# Mutating a nanobody against a Hyphomicrobiales response regulator

Target, a response regulator from Hyphomicrobiales (possibly a single domain): MQASILIVEDEWLIAEDYASTLTQAGYYVVGPCPSVDAALAALDQESIDAAVLDIQLHDETSFPVAKRLQSLGIPFAFLSGQGREHLPSELATCSLLPKPVARAALLTVASQLSSDATLQKKRR

Starting nanobody, numbered sequentially along the chain: QVQLVESGGGLVQAGGSLRLSCAASGSISGFYGMGWYRQAPGKQRELVAAIGDDGGTEYADSVKGRFTISRDNAKNTVYLQMNSLKPGDTAVYYCNLKEMVRYRLVDYWGQGTQVTVSS

Structure prediction before any mutation:
């Protein structure tokens, strides 16, 4: 089964690198979405198993997308140049991948998120 | 469905200038952006410059301050002004257009135009 991963990222090179890395590894990529509004629209219209979120977008943070993913029970990880102490308390235990993000690290977190998504469906 | 035609390449001496053009034809409903990539023999294709739908630009570190990407207001043509050219800029330059189709990026590529910088 091909896992569907949402990418939220607004920088051209970074977005291209993440999308190509996950696509070449066999994931179905949704996005990259450059804004909170685009990501929320994708969540409404696409089946998404997991997500990878850059915390800082151009004029906003991705925290509203993270909160929506939590409410939907969709596992996700943040990408950040800062440590987890900068996360809101309700997001403090979320997976976090420090920038700069290597291809191997991205693939590792995508595999873990896909596994978590499968386990969440089985707990029903 | 979308076709890209590059022009403006050629042979130029170090320190010289060239201007590349890329004309896009076809129906583009979800324009994401356009850019230039280059590939030298034996090397991987690399981004040179990109311009997004909002007009924001990105450049490779190796070309910052020397190259300028711009876009026709009609959104069908992108240009790369290349100044202070160096022999290391020798490559085939490819135009790229990204379209967002149902929340996925779709890439279109030109056939490439050769830029050769002689010392």
């Amino acid at each position: 089964m091909q896992a569907s991963i949402l990418i939220v990222e607004d920088e051209w090179l970074i977005a291209e690198d993440y999308a190509s890395t996950l696509t070449q590894a066999g994931y179905y990529v949704v996005g990259p979405c450059p804004s909170v509004d685009a990501a929320l629209a994708a969540l409404d219209q696409e089946s998404i198993d997991a997500a990878v979120l850059d915390i800082q977008l151009h004029d906003e943070t991705s925290f509203p997308v993270a909160k929506r993913l939590q409410s939907l029970g969709i596992p996700f990880a943040f990408l950040s140049g800062q440590g987890r102490e900068h996360l809101p308390s309700e997001l403090a235990t979320c997976s976090l991948l420090p920038k700069p993000v290597a291809r191997a690290a991205l693939l590792t977190v995508a595999s873990q998120l896909s596994s978590d998504a499968t386990l969440q469906k089985k707990r029903r | 469905q979308v076709q890209l035609v590059e022009s403006g390449g050629g042979l130029v001496q170090a320190g010289g200038s060239l201007r590349l053009s890329c004309a896009a034809s076809g129906s583009i409903s979800g324009f994401y952006g356009m850019g230039w990539y280059r590939q030298a023999p034996g090397k991987q294709r690399e981004l040179v410059a990109a311009i997004g739908d909002d007009g924001g630009t990105e450049y490779a570190d190796s070309v910052k301050g020397r190259f300028t990407i711009s876009r026709d207001n009609a959104k069908n043509t992108v240009y790369l002004q290349m100044n202070s050219l160096k022999p290391g800029d020798t490559a085939v330059y490819y135009c790229n257009l990204k379209e967002m189709v149902r929340y996925r990026l779709v890439d279109y590529w030109g056939q490439g135009t050769q830029v050769t910088v002689s010392s």

All structures and binding effects described here were predicted by computation, and none is an experimental finding.

## Step 1: G33->T

The G33->T variant's predicted affinity sank far below that of the baseline, the best design so far, here the starting nanobody. The CDR1 glycine had only grazed target W12, and with threonine no reliable complex emerged. A branched side chain may have crowded the loop.

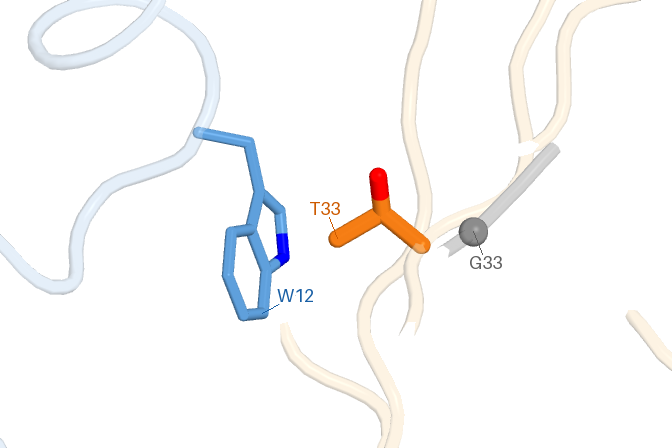
G33->T beside target W12, with the old side chain in gray, the new one in orange and target residues in blue. Throughout, dashed lines are the polar contacts of just the one model drawn; the text goes by what most predictions agree on, which may be fewer bonds.

## Step 2: R104->K

Provided R104->K was present, the binder's modelled hold loosened greatly. The CDR3 arginine had rested on target Y28 and hydrogen-bonded to the backbone of target V29. Lysine kept the charge but gave no dependable pose, suggesting that arginine's flat guanidinium group mattered.

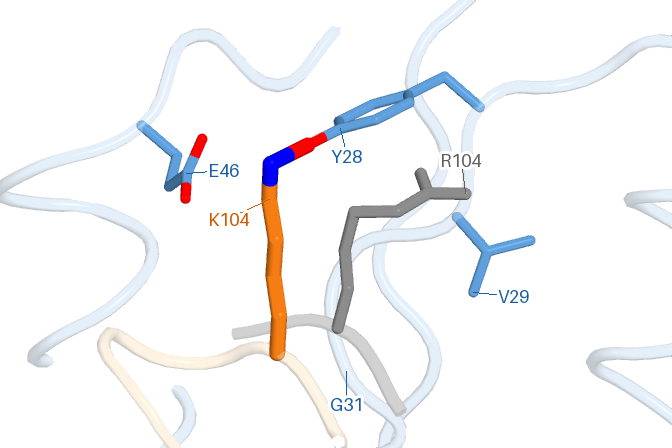
R104->K with target Y28, V29, G31 and E46.

## Step 3: R104->V

Relative to the baseline, R104->V made the computed interaction much weaker. The binder's placement became uncertain. Short, nonpolar valine presumably could not replace arginine's reach toward target Y28 and V29.

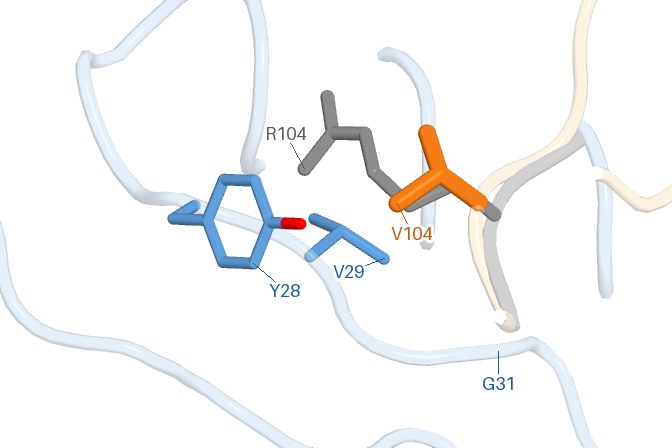
R104->V with target Y28, V29 and G31.

## Step 4: M34->I

With M34->I in place, the binder badly underperformed the baseline in prediction. No trustworthy pose remained, although this CDR1 methionine had only brushed target W12. So faint a contact did not explain the loss.

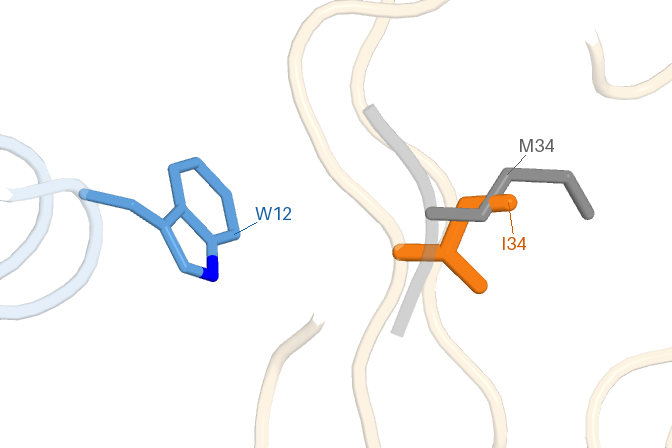
M34->I near target W12.

## Step 5: E58->L

Given E58->L, the variant was expected to fall far short of the baseline. The CDR2 glutamate had lain near the like-charged target E11, but it also packed against target W12 and hydrogen-bonded to the backbone of W12 and L13. Leucine gave no settled complex, so those bonds may have outweighed the repulsion.

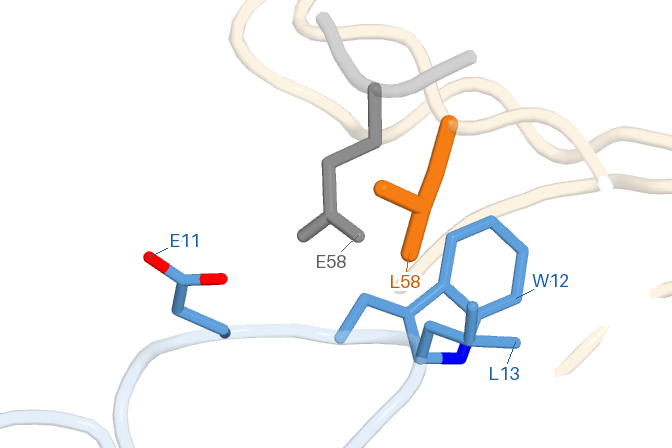
E58->L with target E11, W12 and L13.

## Step 6: A50->W and K98->N

This variant's predicted affinity dropped below the baseline. Both positions, in CDR2 and CDR3 respectively, still packed against target W12, but K98's salt bridge to target E16 was gone.

Elsewhere, binder Y32 gained a hydrogen bond to the target's P32 backbone, binder L105 reached W12, and like-charge encounters at binder E58 and D107 eased. Binder R104, however, lost its bond to target V29. The lost polar links may have outweighed the gains, though neither mutation was tested alone.

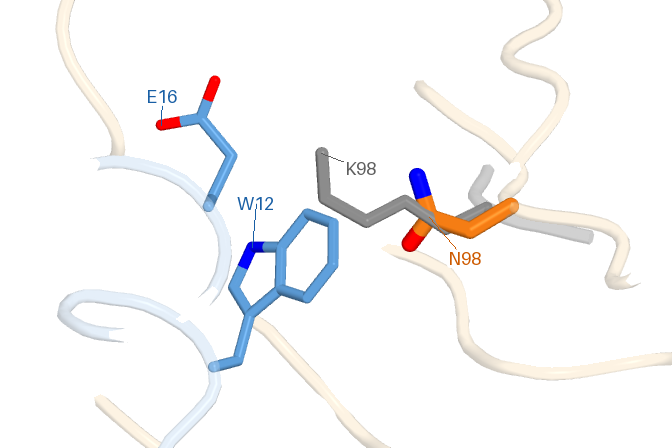
K98->N with target W12 and E16.

## Step 7: E58->Q and M100->K

With both mutations present, the modelled grip slackened sharply, and no pose could be trusted. Glutamine removed the charge facing the target's W12 and L13 backbone, while lysine added one where CDR3's M100 had lain against target G31. Either could have been responsible.

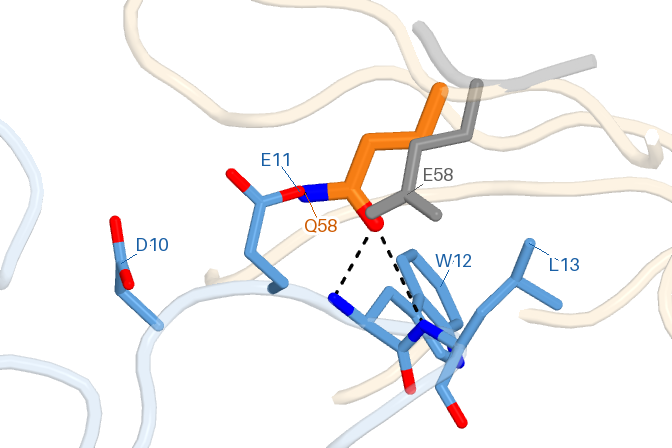
E58->Q with target D10, E11, W12 and L13.

## Step 8: K98->R and R104->W

Together, these mutations made the computed interaction much weaker than the baseline's. The binder found no convincing position. Bulkier groups had replaced both the lysine paired with target E16 and the arginine bonded to target V29, and their effects could not be separated.

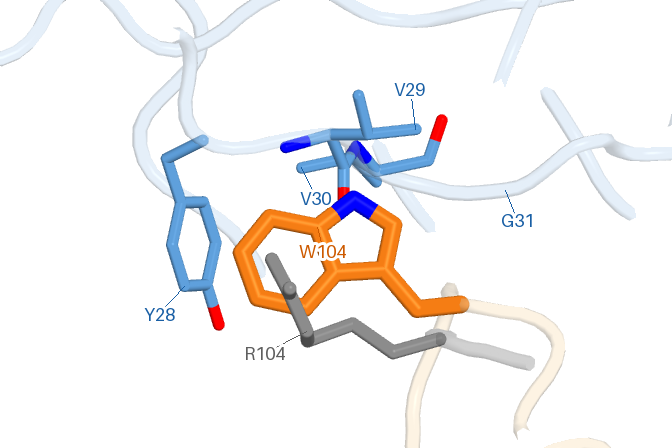
R104->W, laid onto the earlier design's pose, with target Y28, V29, V30 and G31.

## Step 9: Y103->P

With Y103->P, the binder was predicted to trail the baseline by a wide margin. The CDR3 tyrosine had packed against target A41, A42, Q45 and E46, hydrogen-bonded to Q45, and made a backbone-to-backbone bond with target G31. Proline lacks both the aromatic ring and a backbone NH, which may explain why no credible pose survived.

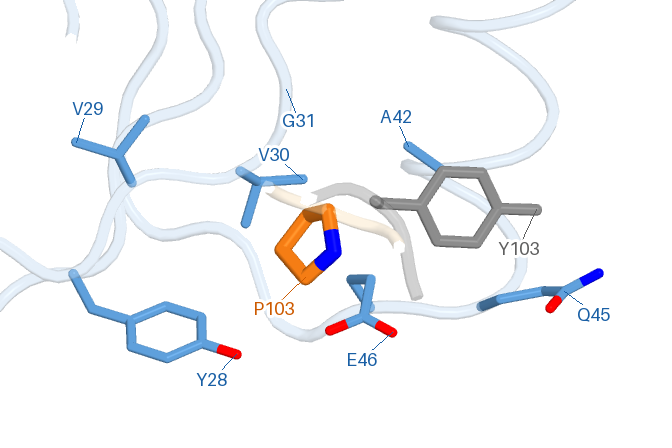
Y103->P, laid onto the earlier design's pose, with target V30, G31, A42, Q45 and E46.

## Step 10: K98->Y

Given K98->Y, binding was expected to fall well short of the baseline. The complex became ill-defined. Tyrosine could not form lysine's salt bridge with target E16, and it may have been too bulky beside target W12.

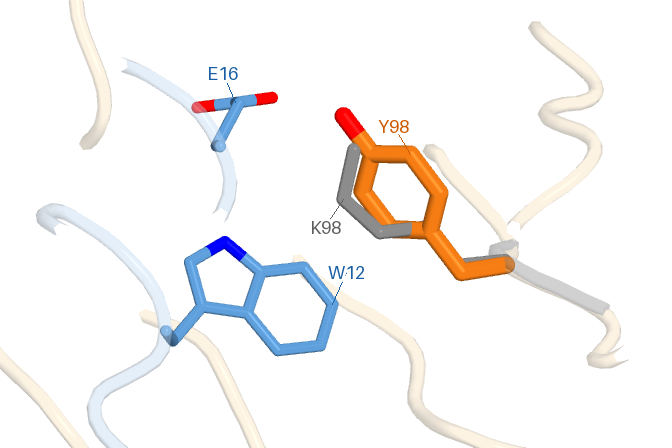
K98->Y, laid onto the earlier design's pose, with target W12 and E16.

## Step 11: Y103->R

The Y103->R variant's computed affinity fell far below the baseline. Its binding mode was unresolved. A flexible, charged chain was probably a poor substitute for a ring against target A41 and A42, even with the acidic E46 nearby.

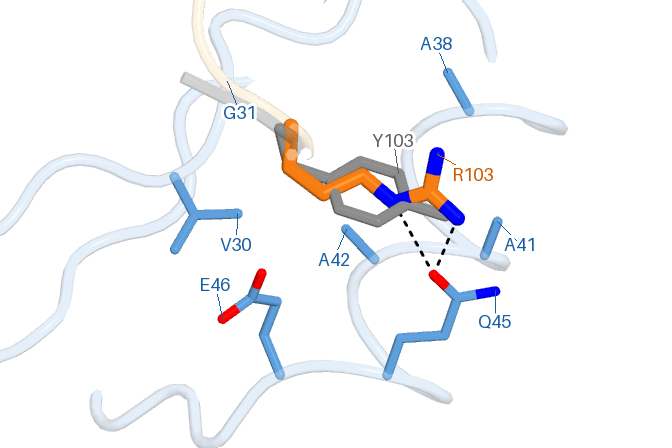
Y103->R with target G31, A41, A42, Q45 and E46.

## Step 12: Y32->N

Once Y32->N was present, the binder's predicted hold tightened greatly. The CDR1 tyrosine had packed against target W12, whereas asparagine only skimmed it. The pose shifted, bringing binder F31 against target D10, W12 and A15. In the framework, binder Y37 lost its hydrogen bonds to target W12 and E16, and binder L47 left W12.

The smaller residue may have allowed a better fit built around F31. This variant became the baseline.

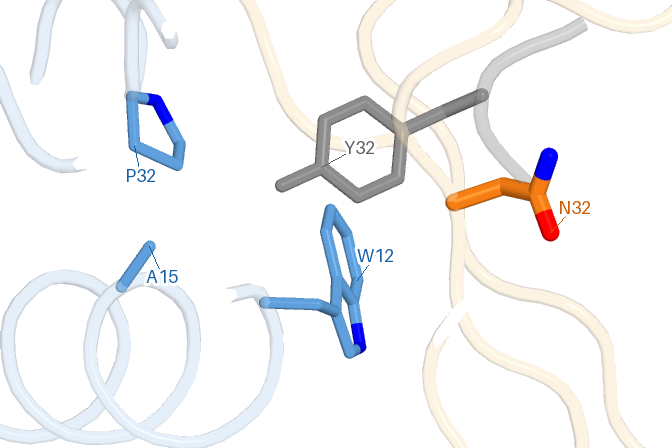
Y32->N with target W12, A15 and P32.

## Step 13: Y103->H

Relative to the new baseline, Y103->H made the modelled interaction much weaker. Histidine kept the backbone bond to target G31 and the packing on target A41, A42, Q45 and E46. It gained a hydrogen bond to Q45 but lost contact with target V30. These modest changes hardly explained the drop, though a smaller, more polar ring may have suited the alanine-rich patch poorly.

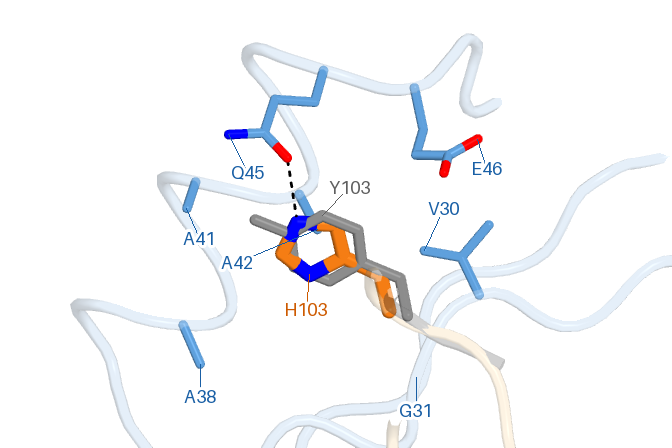
Y103->H with target V30, G31, A41, A42, Q45 and E46.

## Step 14: D53->S and Y103->F

With this pair in place, the binder was predicted to outperform the baseline. In CDR2, serine grazed target W12 just as aspartate had. Phenylalanine kept tyrosine's backbone bond to target G31 and its packing, except on target V30.

A more hydrophobic ring may have helped, as may removing a negative charge near an acidic surface, but neither mutation was isolated. Both were carried forward.

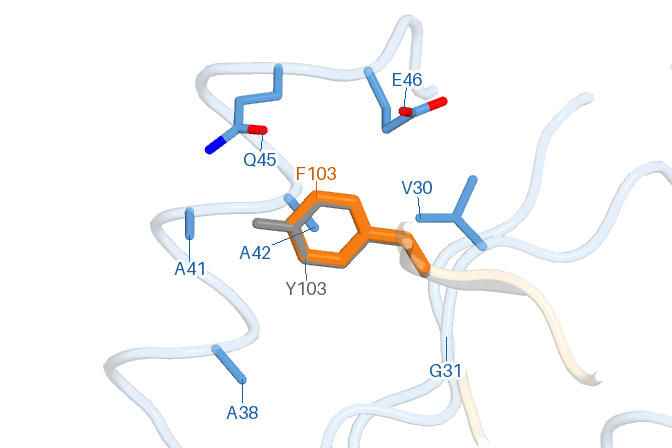
Y103->F with target V30, G31, A41, A42, Q45 and E46.

## Step 15: G52->D and D54->G

Given these CDR2 mutations, the variant was expected to fall short of the baseline. D52 packed against target W12 and L13, which glycine had scarcely reached, and binder M100 gained contact with target C33. However, G54 gave up aspartate's hydrogen bond to the W12 backbone and made no lasting contact, while binder F31 left target A15. The added packing apparently did not compensate.

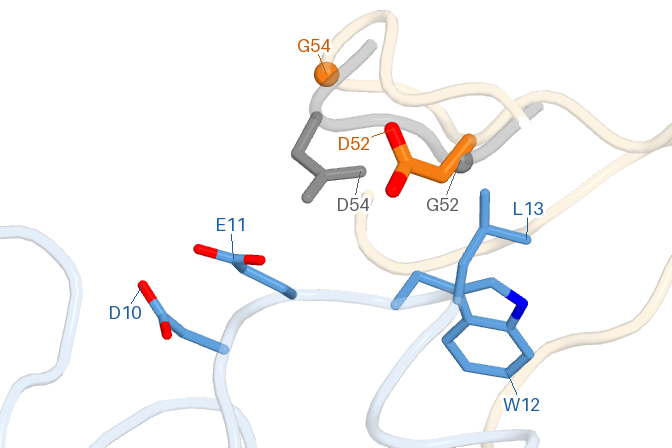
G52->D and D54->G with target D10, E11, W12 and L13.

## Step 16: G33->D and D54->G

This variant's predicted affinity sank far below the baseline. Unlike the glycine it replaced, D33 hydrogen-bonded to target W12 and packed against W12 and L13. Again, position 54 lost its bond to the target backbone and binder F31 left target A15. The shared D54->G was a plausible cause, but so was an acid crowded against hydrophobic residues.

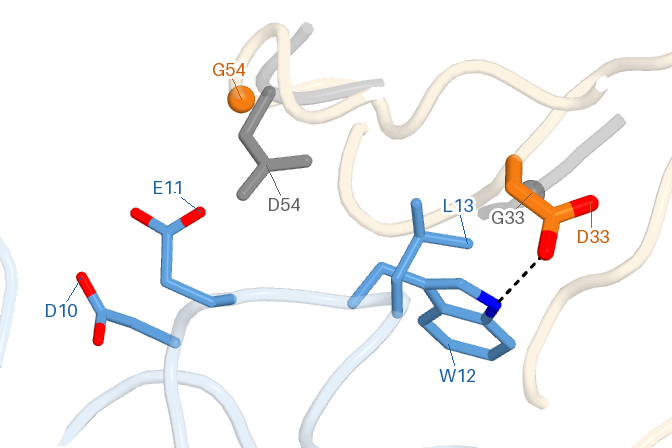
G33->D and D54->G with target D10, E11, W12 and L13.

## Step 17: M100->I

With M100->I present, the binder's modelled hold tightened. Methionine had packed only on target G31, whereas isoleucine also reached target W12 and P32, although binder L105 lost its contact with P32. The branched hydrophobic side chain probably filled this space better, and the mutation was kept.

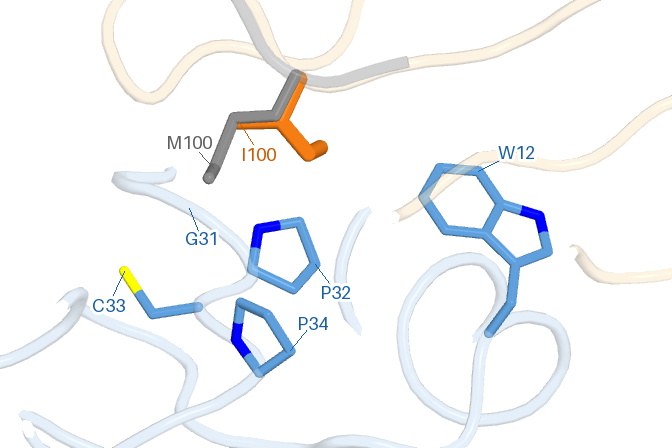
M100->I with target W12, G31, P32, C33 and P34.

## The resulting design

The best design combined Y32->N, D53->S, M100->I and Y103->F. It was predicted to bind far better than the starting nanobody, with a confidently modelled interface.

Final sequence: QVQLVESGGGLVQAGGSLRLSCAASGSISGFNGMGWYRQAPGKQRELVAAIGSDGGTEYADSVKGRFTISRDNAKNTVYLQMNSLKPGDTAVYYCNLKEIVRFRLVDYWGQGTQVTVSS

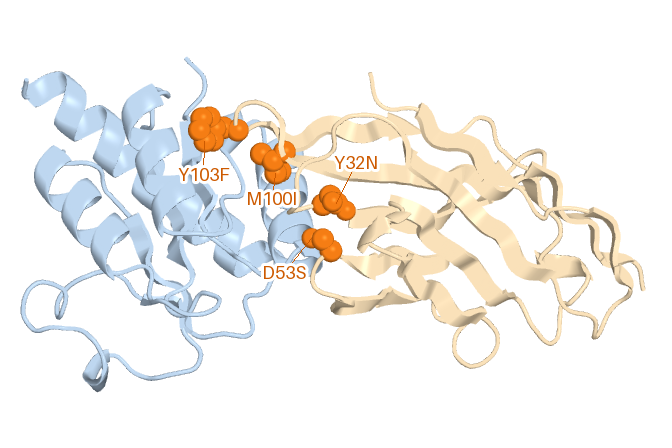
The final complex, with the target in pale blue, the binder in pale orange and side chains that differ from the start as orange spheres.

## What the target wants from a binder

The predictions favored hydrophobic packing around target W12. Binder F31 covered it along with target D10, E11, A15, P32 and P34, while binder I100 spanned W12, G31 and P32. Binder K98 lay against W12 and E16, and binder L105 against E16. A small asparagine was preferred to tyrosine at binder position 32.

At the second patch, the predictions favored a six-membered aromatic ring at binder position 103. In the final complex, F103 met target V30, A41, A42, Q45 and E46, with its backbone bonded to G31. Beside it, binder R104 packed on target Y28 and bonded to the V29 backbone.

The predictions argued against proline, arginine or histidine at binder position 103, and against the replacements tried for binder G33, M34, E58, K98 and R104, even conservative ones. Both variants lacking binder D54 also fared worse. Some of this evidence came only from paired mutations or from before the pose shifted, so it calls for caution.